We begin with a binder of 63 residues, three helices joined by loops, and the protein it is meant to hold: a ubiquitin-like protease family domain from the fungus *Pleurotus*. Enzymes of this family typically cut ubiquitin-like proteins away from their partners. Everything here, poses and outcomes alike, comes from computation; nothing has been measured at the bench.

The target reads: MVMSPARSNDIRQTHDRSQAGLKPDRLAPGSLYIVTQPLINGRFHWSLLSVDLNGSITQYQWHEYHGGRTAEKYSAQHIERTSSIYNGINVLAYFKIGGYRHIDQDHFDECCREVFKWSYGTVQENRAHDITPKTWLLRVLDQFVTGGVIVRFDTVQDLEYAVATLSRYKERQFLEAFLKQQPYIAPVMEL

The starting binder reads: GLTRAEILFIGLKEIAAEHKLDLKPEDIVKKVKEYVEKILEISDGEAKELQKETNEVSEKYRN

Structure prediction before any mutation:
Amino acid sequence: MVMSPARSNDIRQTHDRSQAGLKPDRLAPGSLYIVTQPLINGRFHWSLLSVDLNGSITQYQWHEYHGGRTAEKYSAQHIERTSSIYNGINVLAYFKIGGYRHIDQDHFDECCREVFKWSYGTVQENRAHDITPKTWLLRVLDQFVTGGVIVRFDTVQDLEYAVATLSRYKERQFLEAFLKQQPYIAPVMEL
Amino acid sequence: GLTRAEILFIGLKEIAAEHKLDLKPEDIVKKVKEYVEKILEISDGEAKELQKETNEVSEKYRN
Repeated sequence: MVMSPARSNDIRQTHDRSQAGLKPDRLAPGSLYIVTQPLINGRFHWSLLSVDLNGSITQYQWHEYHGGRTAEKYSAQHIERTSSIYNGINVLAYFKIGGYRHIDQDHFDECCREVFKWSYGTVQENRAHDITPKTWLLRVLDQFVTGGVIVRFDTVQDLEYAVATLSRYKERQFLEAFLKQQPYIAPVMEL
Repeated sequence: GLTRAEILFIGLKEIAAEHKLDLKPEDIVKKVKEYVEKILEISDGEAKELQKETNEVSEKYRN
């Protein structure tokens, strides 16, 4: 099989897919996204969406869990195209991470499990020890950069700043739409 | 200092003013309550504490 060359002069555009005439896939096969979901007053929930080569989506996150003795845990979950997170429900944005070399779910999961090996009994105790969805995610990205899974000219800290800054801007737009009783359409943005 | 619900109330009030929405304080309190419910499924612990703070704001602006 002969593969066509990738686009060589991709224009760095941030644009919504709301103008598509067909029901487009929001997320590209073989890609990695940071997703931010609104909380309150400039705070967000951070998670990773990995899309395999067949278009199957897995969410990897550190999140609250009520079924055990610890307050939070790591989870990997398959995401259906009918889900809220795929359809932009309560999502601020999807940030496509350039320089990502697709890895399979087993490899991804192994990296994620090495980040936080323990959760305290309360979320407050976790926060006092810098255990959060964001810090978890940033450490996963650090491992990916060190391991060559992500190859970029900037740093994980540059990505953090961009995601946080853009998400604060999108939070304002989300709140404006909320007050106006208008739909908010979560954009896909390339970093 | 201000609670998280009070900060959200002030932020929504500012947005409403900028867009010339005719919302009274009790309408904005209602929006705070709606927003807190919206984020509940993302973070139960945070939303639960915010519900308590929201009730305090609601008492302040009850007519």

In the model, helix 1 of the binder lies between two parts of the target. Its Leu8 packs on the target's Ile40, while Leu12 and Ile15 reach a greasy helical patch around the target's Leu175 and Leu179. Binder Tyr35, on helix 2, packs on the target's Phe174, Leu175 and Phe178, and its side chain hydrogen-bonds to the backbone of the target's Leu39. The loop after helix 2 runs past the target's Glu64 and His66. One spot looks awkward: binder Arg4 sits close to the target's Arg43, positive beside positive.

The first variant puts aspartate in place of Glu18 and serine in place of Tyr35. Glu18, on helix 1, forms a salt bridge with the target's Arg172; Tyr35 has the contacts just described. The pair is predicted to be badly damaging, and the starting design remains the running best. The pose shifts, Asp18 finds no steady partner, and Ser35 only grazes the target's Ile40. A likely reason is size: serine has no ring to cover the greasy patch.

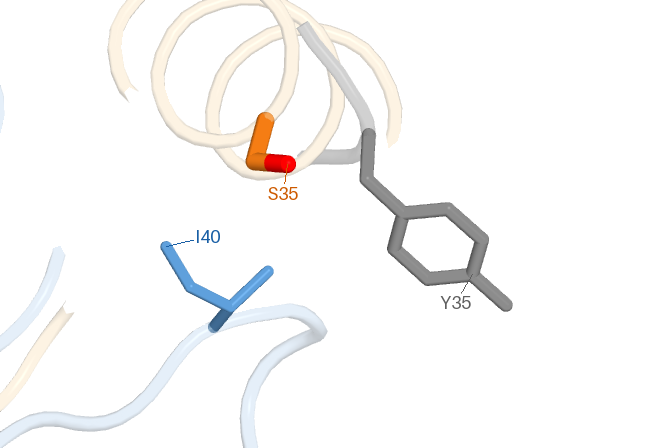
Serine in place of Tyr35, with the old side chain in gray, the new one in orange and the target's Ile40 in blue; the old binder is laid onto the new pose. In every panel, a dashed line is a polar contact in that particular model; the text counts only contacts that most of the models share.

Next, tyrosine in place of Leu8 and leucine in place of Lys38. Leu8 packs on the target's Ile40. Lys38, on helix 2, hydrogen-bonds to the target's Asn90 and packs on Asn90, Phe174 and Phe178. Computed binding goes down sharply, and the running best stays put. Yet Tyr8 gains contacts, including packing on the target's Asn41 and Leu175 and a hydrogen bond to Glu171. Leu38 keeps its packing on Asn90 and Phe174 but, having no polar group, loses the hydrogen bond. That may contribute, though the contacts don't settle the matter.

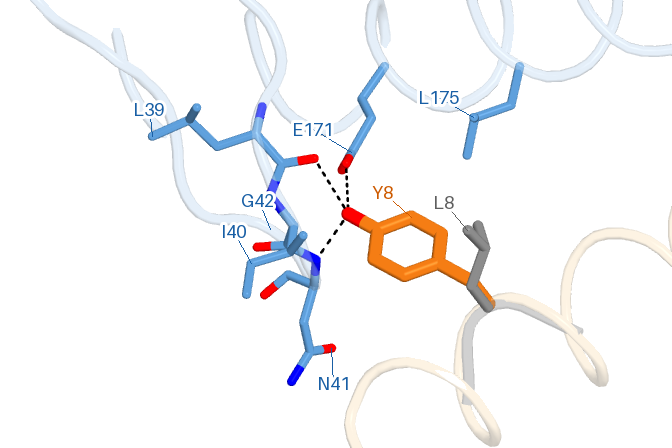
Tyrosine in place of Leu8, near the target's Leu39, Ile40, Asn41, Gly42, Glu171 and Leu175.

The next variant carries four replacements: glutamate in place of Arg4, alanine in place of His19, proline in place of Leu40 and aspartate in place of Glu41. Arg4 packs on the target's Ile40 and hydrogen-bonds through its backbone to Asn41, with Arg43 uncomfortably near. His19 packs on the target's Glu176, Leu40 has no steady contact, and Glu41 has only a marginal one with Asn90. By the model, this variant is more likely to bind, and it becomes the running best with all four replacements. Glu4 keeps the backbone bond and adds another hydrogen bond to Asn41; Ala19 still packs on Glu176; Pro40 now packs on Asn90. Removing the clash of positive charges at Arg43 probably helps, but the four changes can't be separated.

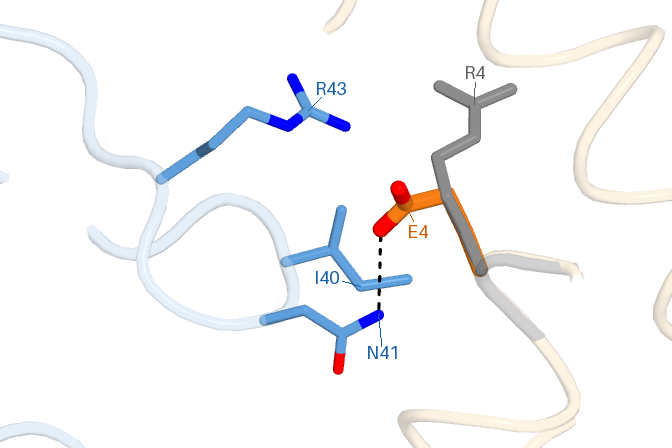
Glutamate in place of Arg4, near the target's Ile40, Asn41 and Arg43.

Now valine replaces Ile15, and phenylalanine replaces Lys31. Ile15 packs on the target's Arg172, Leu175, Glu176 and Leu179; Lys31, on helix 2, packs on Phe178 and Leu179. The pair is predicted to be tolerated, with computed binding essentially level, so the running best is kept. Val15 gives up only Arg172, and Phe31 adds Gln181. Both new side chains are still greasy, which plausibly explains why so little changes.

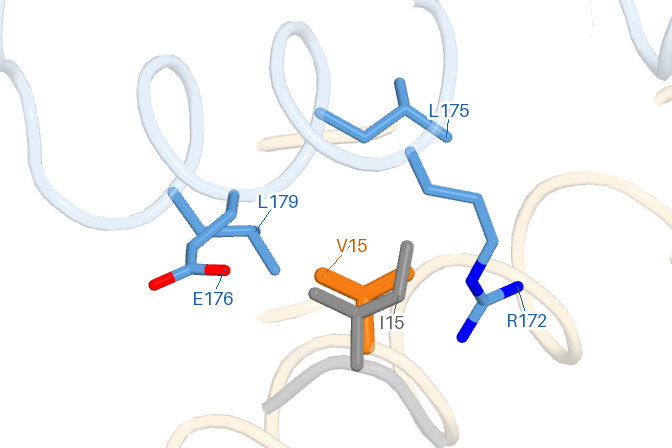
Valine in place of Ile15, near the target's Arg172, Leu175, Glu176 and Leu179.

Consider lysine in place of Glu18, glutamate in place of Leu21, arginine in place of Ser43 and histidine in place of Asp44. Glu18 pairs with the target's Arg172, and Leu21, in the loop after helix 1, packs on Leu179 and Lys180. Ser43 packs on Val123 and hydrogen-bonds through its backbone to Glu64; Asp44 also bonds to Glu64 that way, and contacts His66. This variant is far less likely to bind, by the model, which can't place it on the target with any confidence. There are thus no new contacts to read. Lysine facing Arg172 would set like charges together, a probable part of the trouble. The running best is unchanged.

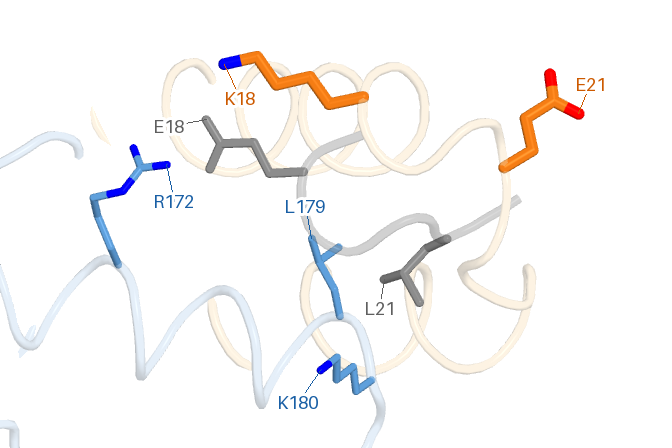
Glutamate in place of Leu21 and lysine in place of Glu18, near the target's Arg172, Leu179 and Lys180, with the variant laid onto the earlier design's pose.

Two replacements come next in the loop after helix 2: valine in place of Ile42 and arginine in place of Glu46. Ile42 makes only slight contact with the target's Leu39 and Glu64, while Glu46 holds a salt bridge with Arg43. Computed binding goes up, and both replacements are carried forward in a new running best. Val42 packs on Leu39. Arg46 lets go of Arg43 and lies at the edge of Gln124, while binder Glu4 takes over the salt bridge to Arg43 and packs on Ile40. Perhaps one well-placed negative charge is enough for Arg43, though the pair is tested only together.

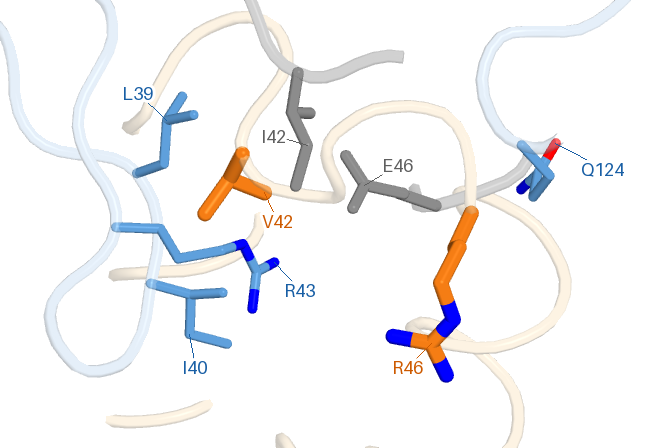
Valine in place of Ile42 and arginine in place of Glu46, near the target's Leu39, Ile40, Arg43 and Gln124.

Serine now stands in place of Gly45, and leucine in place of Glu49. Gly45 hydrogen-bonds through its backbone to the target's Gln124; Glu49, on helix 3, touches nothing steadily. The outcome is a large predicted loss, and the running best holds. Neither new residue finds a steady contact, and binder Ile39 loses its packing on Pro38 and Phe174, even as Ser43 gains hydrogen bonds to Glu64. Glycine's lack of a side chain may matter in this loop.

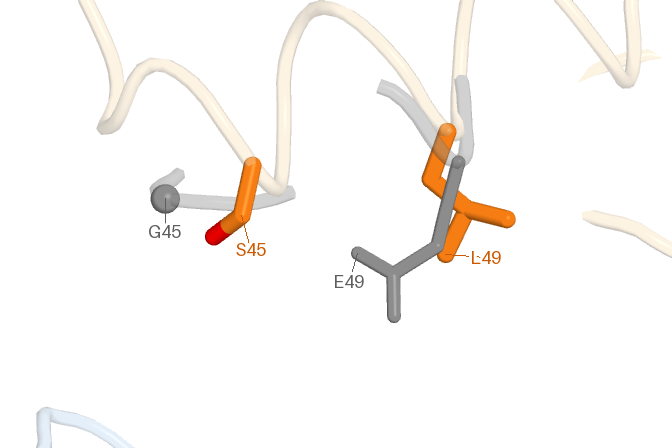
Serine in place of Gly45 and leucine in place of Glu49, with the old binder laid onto the new pose and no target residue close enough to be drawn.

On helix 1, histidine replaces Leu8 and tyrosine replaces Ile15. Leu8 packs on the target's Ile40 and hydrogen-bonds through its backbone to Asn41; Ile15 still covers Arg172, Leu175, Glu176 and Leu179. The model predicts severe damage, and the running best survives. The binder takes a different pose, in which His8 only brushes Asn90 and Tyr15 has no steady contact. Histidine is more polar than leucine and tyrosine bulkier than isoleucine, so either could upset the fit.

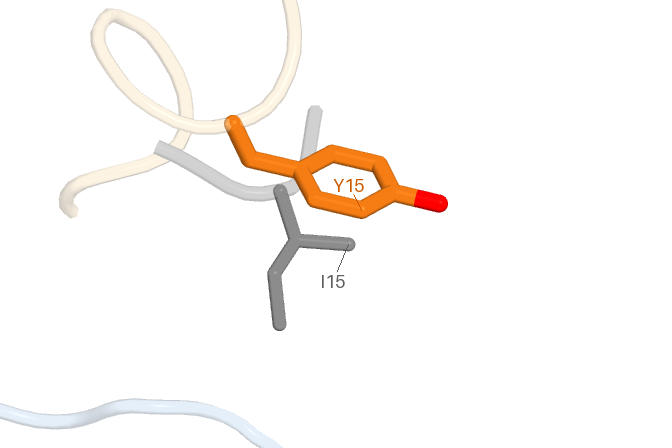
Tyrosine in place of Ile15, with the old binder laid onto the new pose and no target residue close enough to be drawn.

This variant has valine in place of Ile7, valine in place of Leu21, histidine in place of Tyr35 and leucine in place of Pro40. Ile7 packs on the target's Asn41, Leu21 on Leu179 and Lys180, and Tyr35 on its usual aromatic and greasy neighbors; Pro40 sits loosely by Leu39 and Asn90. Computed binding goes down by a wide margin, leaving the running best in place. In a changed pose, Val7 packs on Pro38, His35 on Ile40, and Leu40 on Arg172, Leu175 and Glu176, while Val21 has no steady contact. Histidine keeps a ring but not tyrosine's hydroxyl, a plausible weakness.

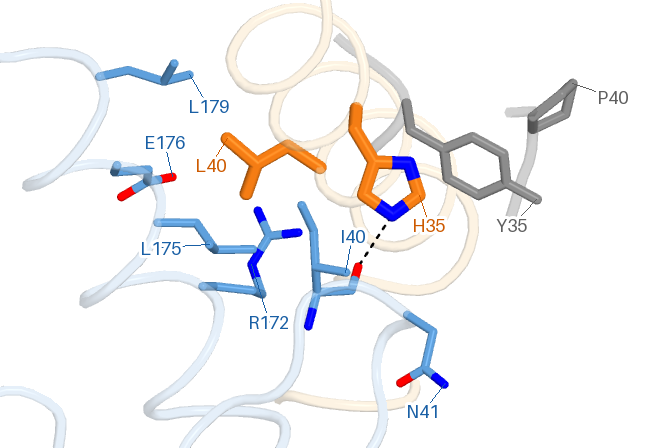
Histidine in place of Tyr35 and leucine in place of Pro40, near the target's Ile40, Asn41, Arg172, Leu175, Glu176 and Leu179, with the old binder laid onto the new pose.

Phenylalanine takes the place of both Leu8 and Leu12, with glycine in place of Glu34 and tyrosine in place of Glu49. Leu8 rests on the target's Ile40, Leu12 on Leu175 and Leu179, and Glu34 on Phe178; Glu49 is idle. Again the model forecasts a large loss, and the running best remains. Oddly, Phe8 adds packing on Asn41 and Leu175, and Phe12 adds Phe178. Gly34 makes only slight contact with Phe178, and Tyr49 makes none that lasts. Glycine is flexible and may loosen helix 2, but the contacts alone don't explain the size of the drop.

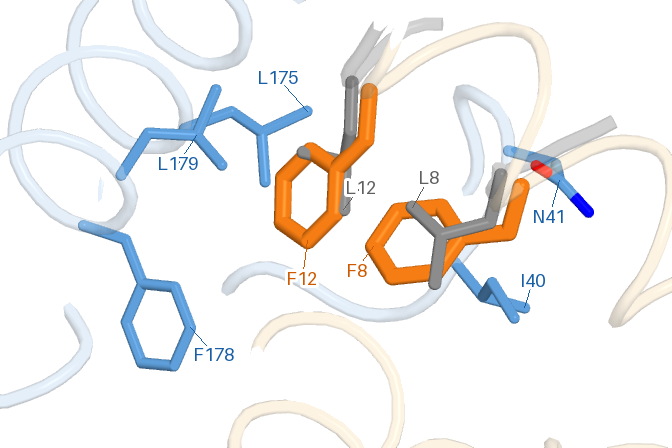
Phenylalanine in place of Leu8 and Leu12, near the target's Ile40, Asn41, Leu175, Phe178 and Leu179.

Leucine in place of Ile15 comes with lysine in place of Pro40. Ile15 has its broad contact with the target's helical patch; Pro40 has only its loose one. The pair is less likely to bind, by the model, and isn't adopted. Leu15 keeps only Leu175, and Lys40 has no steady partner, although binder Lys38 gains a hydrogen bond to Asn90. Leucine is as greasy as isoleucine but branches differently, so shape may be the issue.

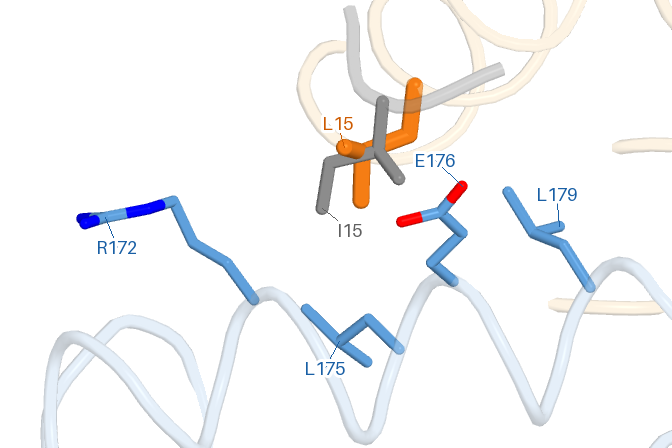
Leucine in place of Ile15, near the target's Arg172, Leu175, Glu176 and Leu179.

Here are aspartate in place of Glu4, asparagine in place of Leu8, arginine in place of Leu23 and arginine in place of Lys38. Glu4 holds the salt bridge to the target's Arg43, and Leu8 packs on Ile40; Leu23 and Lys38 are at the margins. The prediction is strongly damaging, so the running best stands. The pose differs, and only Asn8 keeps a steady contact, with Ile40. Aspartate has glutamate's charge on a shorter side chain, which may not reach as well.

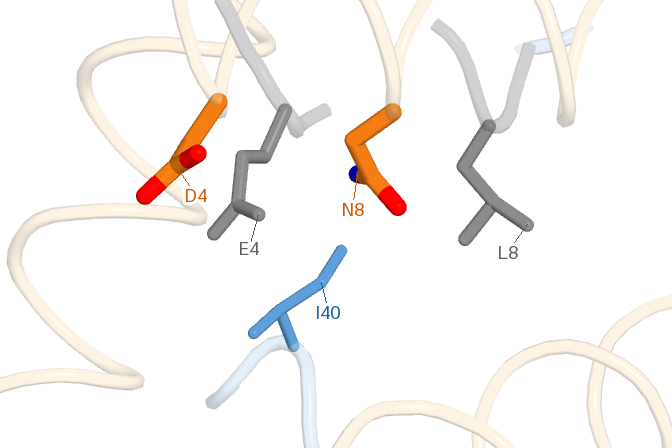
Asparagine in place of Leu8 and aspartate in place of Glu4, near the target's Ile40, with the old binder laid onto the new pose.

Helix 1 changes again: asparagine in place of Leu8, lysine in place of Leu12, tyrosine in place of Glu14 and methionine in place of Ile15. Leu8, Leu12 and Ile15 form the greasy face toward the target; Glu14 has no steady contact. Computed binding falls steeply, and the running best is retained. In another pose, Tyr14 packs on Pro38, Leu39 and Leu175 and hydrogen-bonds to Glu171, but Asn8 and Lys12 contact nothing steadily and Met15 hardly meets Ile40. Putting polar and charged groups on a greasy face is the probable cost.

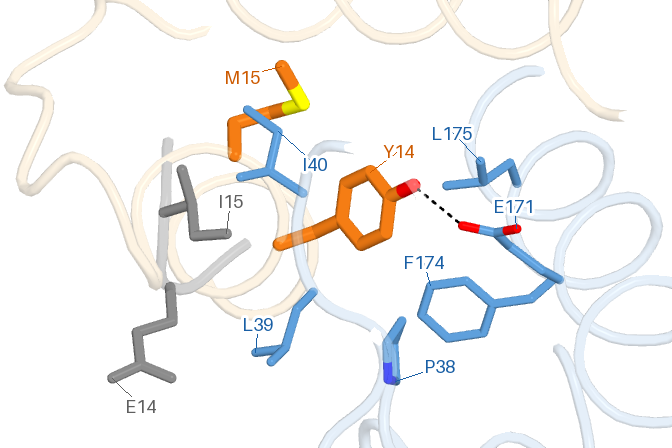
Tyrosine in place of Glu14 and methionine in place of Ile15, near the target's Pro38, Leu39, Ile40, Glu171, Phe174 and Leu175, with the old binder laid onto the new pose.

Valine returns in place of Ile15, now with tyrosine in place of Leu21, leucine in place of Tyr35 and glutamine in place of Asp41. Ile15, Leu21 and Tyr35 pack on the helical patch; Asp41 packs on the target's Glu64, despite the like charge, and hydrogen-bonds to His66. The set is predicted to be very harmful and goes no further. Val15 loses only Arg172, and Tyr21 keeps Leu179 and Lys180. Leu35, however, retains only Phe178, and Gln41 moves to Leu39. Leucine can't make tyrosine's side-chain hydrogen bond, a likely contributor.

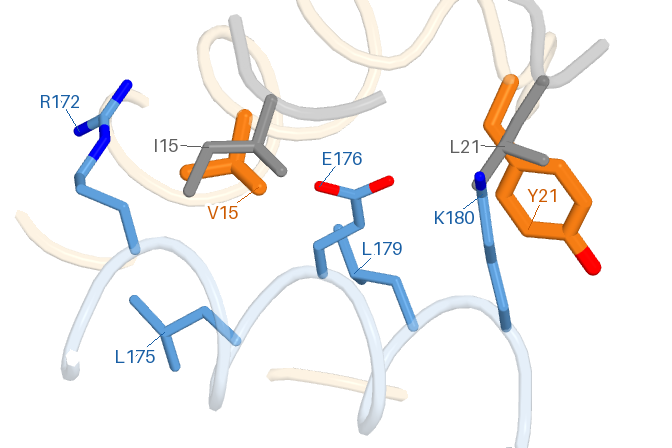
Valine in place of Ile15 and tyrosine in place of Leu21, near the target's Arg172, Leu175, Glu176, Leu179 and Lys180.

Phenylalanine in place of Leu8 reappears, alongside arginine in place of Ile39, leucine in place of Asp41 and serine in place of Asp44. Ile39 packs on the target's Pro38 and Phe174, Asp41 meets Glu64 and His66, and Asp44 has salt bridges with Arg43 and Arg127. Computed binding goes down, and the running best is unmoved. Phe8 gains Leu175, but Arg39 and Leu41 have no steady contacts and Ser44 barely reaches Glu64. Uncharged serine can't replace those salt bridges, which may account for part of the loss.

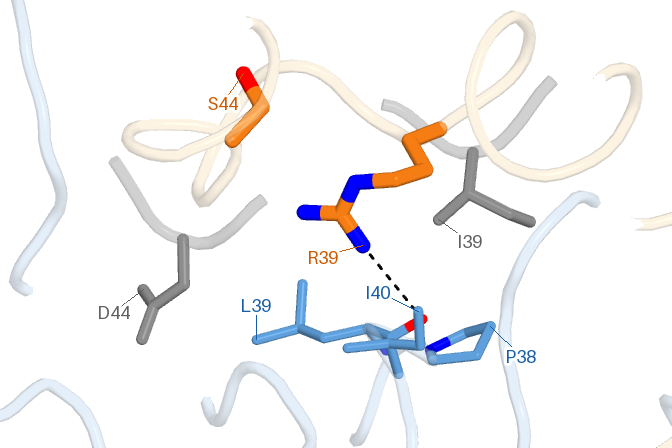
Serine in place of Asp44 and arginine in place of Ile39, near the target's Pro38, Leu39 and Ile40, with the old binder laid onto the new pose.

Finally, histidine in place of Ala19 joins glutamate in place of Asp41. Ala19 packs lightly on the target's Glu176, and Asp41 contacts Glu64 and His66. The model rates this variant less likely to bind, so it isn't carried forward. His19 actually gains a hydrogen bond to Glu176 and packs on Lys180, whereas Glu41 loses its steady contacts. Glutamate's extra length may suit this loop poorly, but the contacts leave the question open.

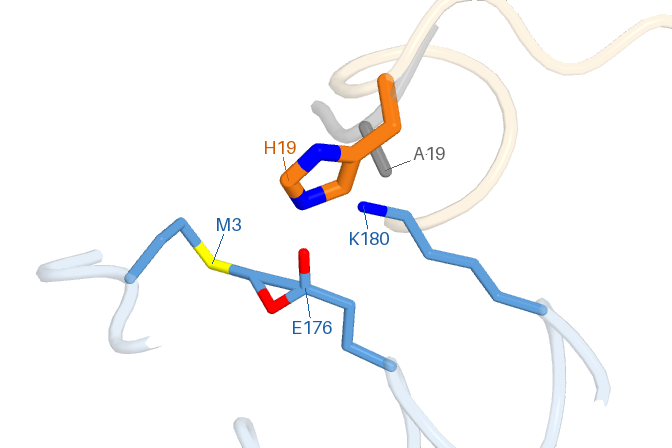
Histidine in place of Ala19, near the target's Met3, Glu176 and Lys180.

The overall best is therefore the design that emerged with Val42 and Arg46, built on Glu4, Ala19, Pro40 and Asp41. Its predicted improvement over the start is large, and its modelled interface is confident.

The final binder reads: GLTEAEILFIGLKEIAAEAKLDLKPEDIVKKVKEYVEKIPDVSDGRAKELQKETNEVSEKYRN

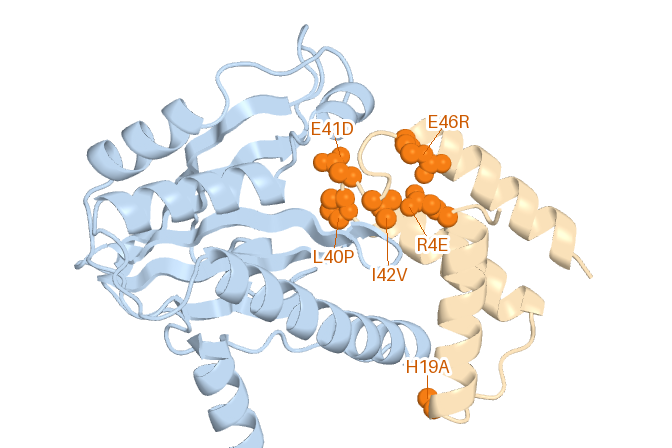
The whole final complex, with the target in pale blue, the binder in pale orange, and the side chains that differ from the start shown as orange spheres.

So what does this target want from a binder? The predictions favor a greasy face on helix 1: leucine at 8 and 12 and isoleucine at 15, set against the target's Ile40, Leu175 and Leu179. Valine at 15 is tolerated in one pairing; the larger, polar or differently shaped side chains tried at these positions all come in losing sets. Position 21 also favors leucine.

Tyrosine at 35 looks central, since it offers both an aromatic ring and a hydroxyl; serine, histidine and leucine each lack at least one, and every set containing them does badly. Charge matters too. The predictions favor glutamate at 4 facing the target's Arg43, glutamate at 18 facing Arg172, and aspartate at 44 near Arg43 and Arg127. In the loop, they favor keeping Gly45, Ile39 and Asp41, with valine at 42 and arginine at 46 as a pair.

What to avoid, then, is positive charge beside the target's arginines, polar groups on the greasy face, and the assumption that more contacts mean better predicted binding: phenylalanine at 8 gains contacts and still loses, twice. Hold all this with some doubt, because no replacement is ever tested alone.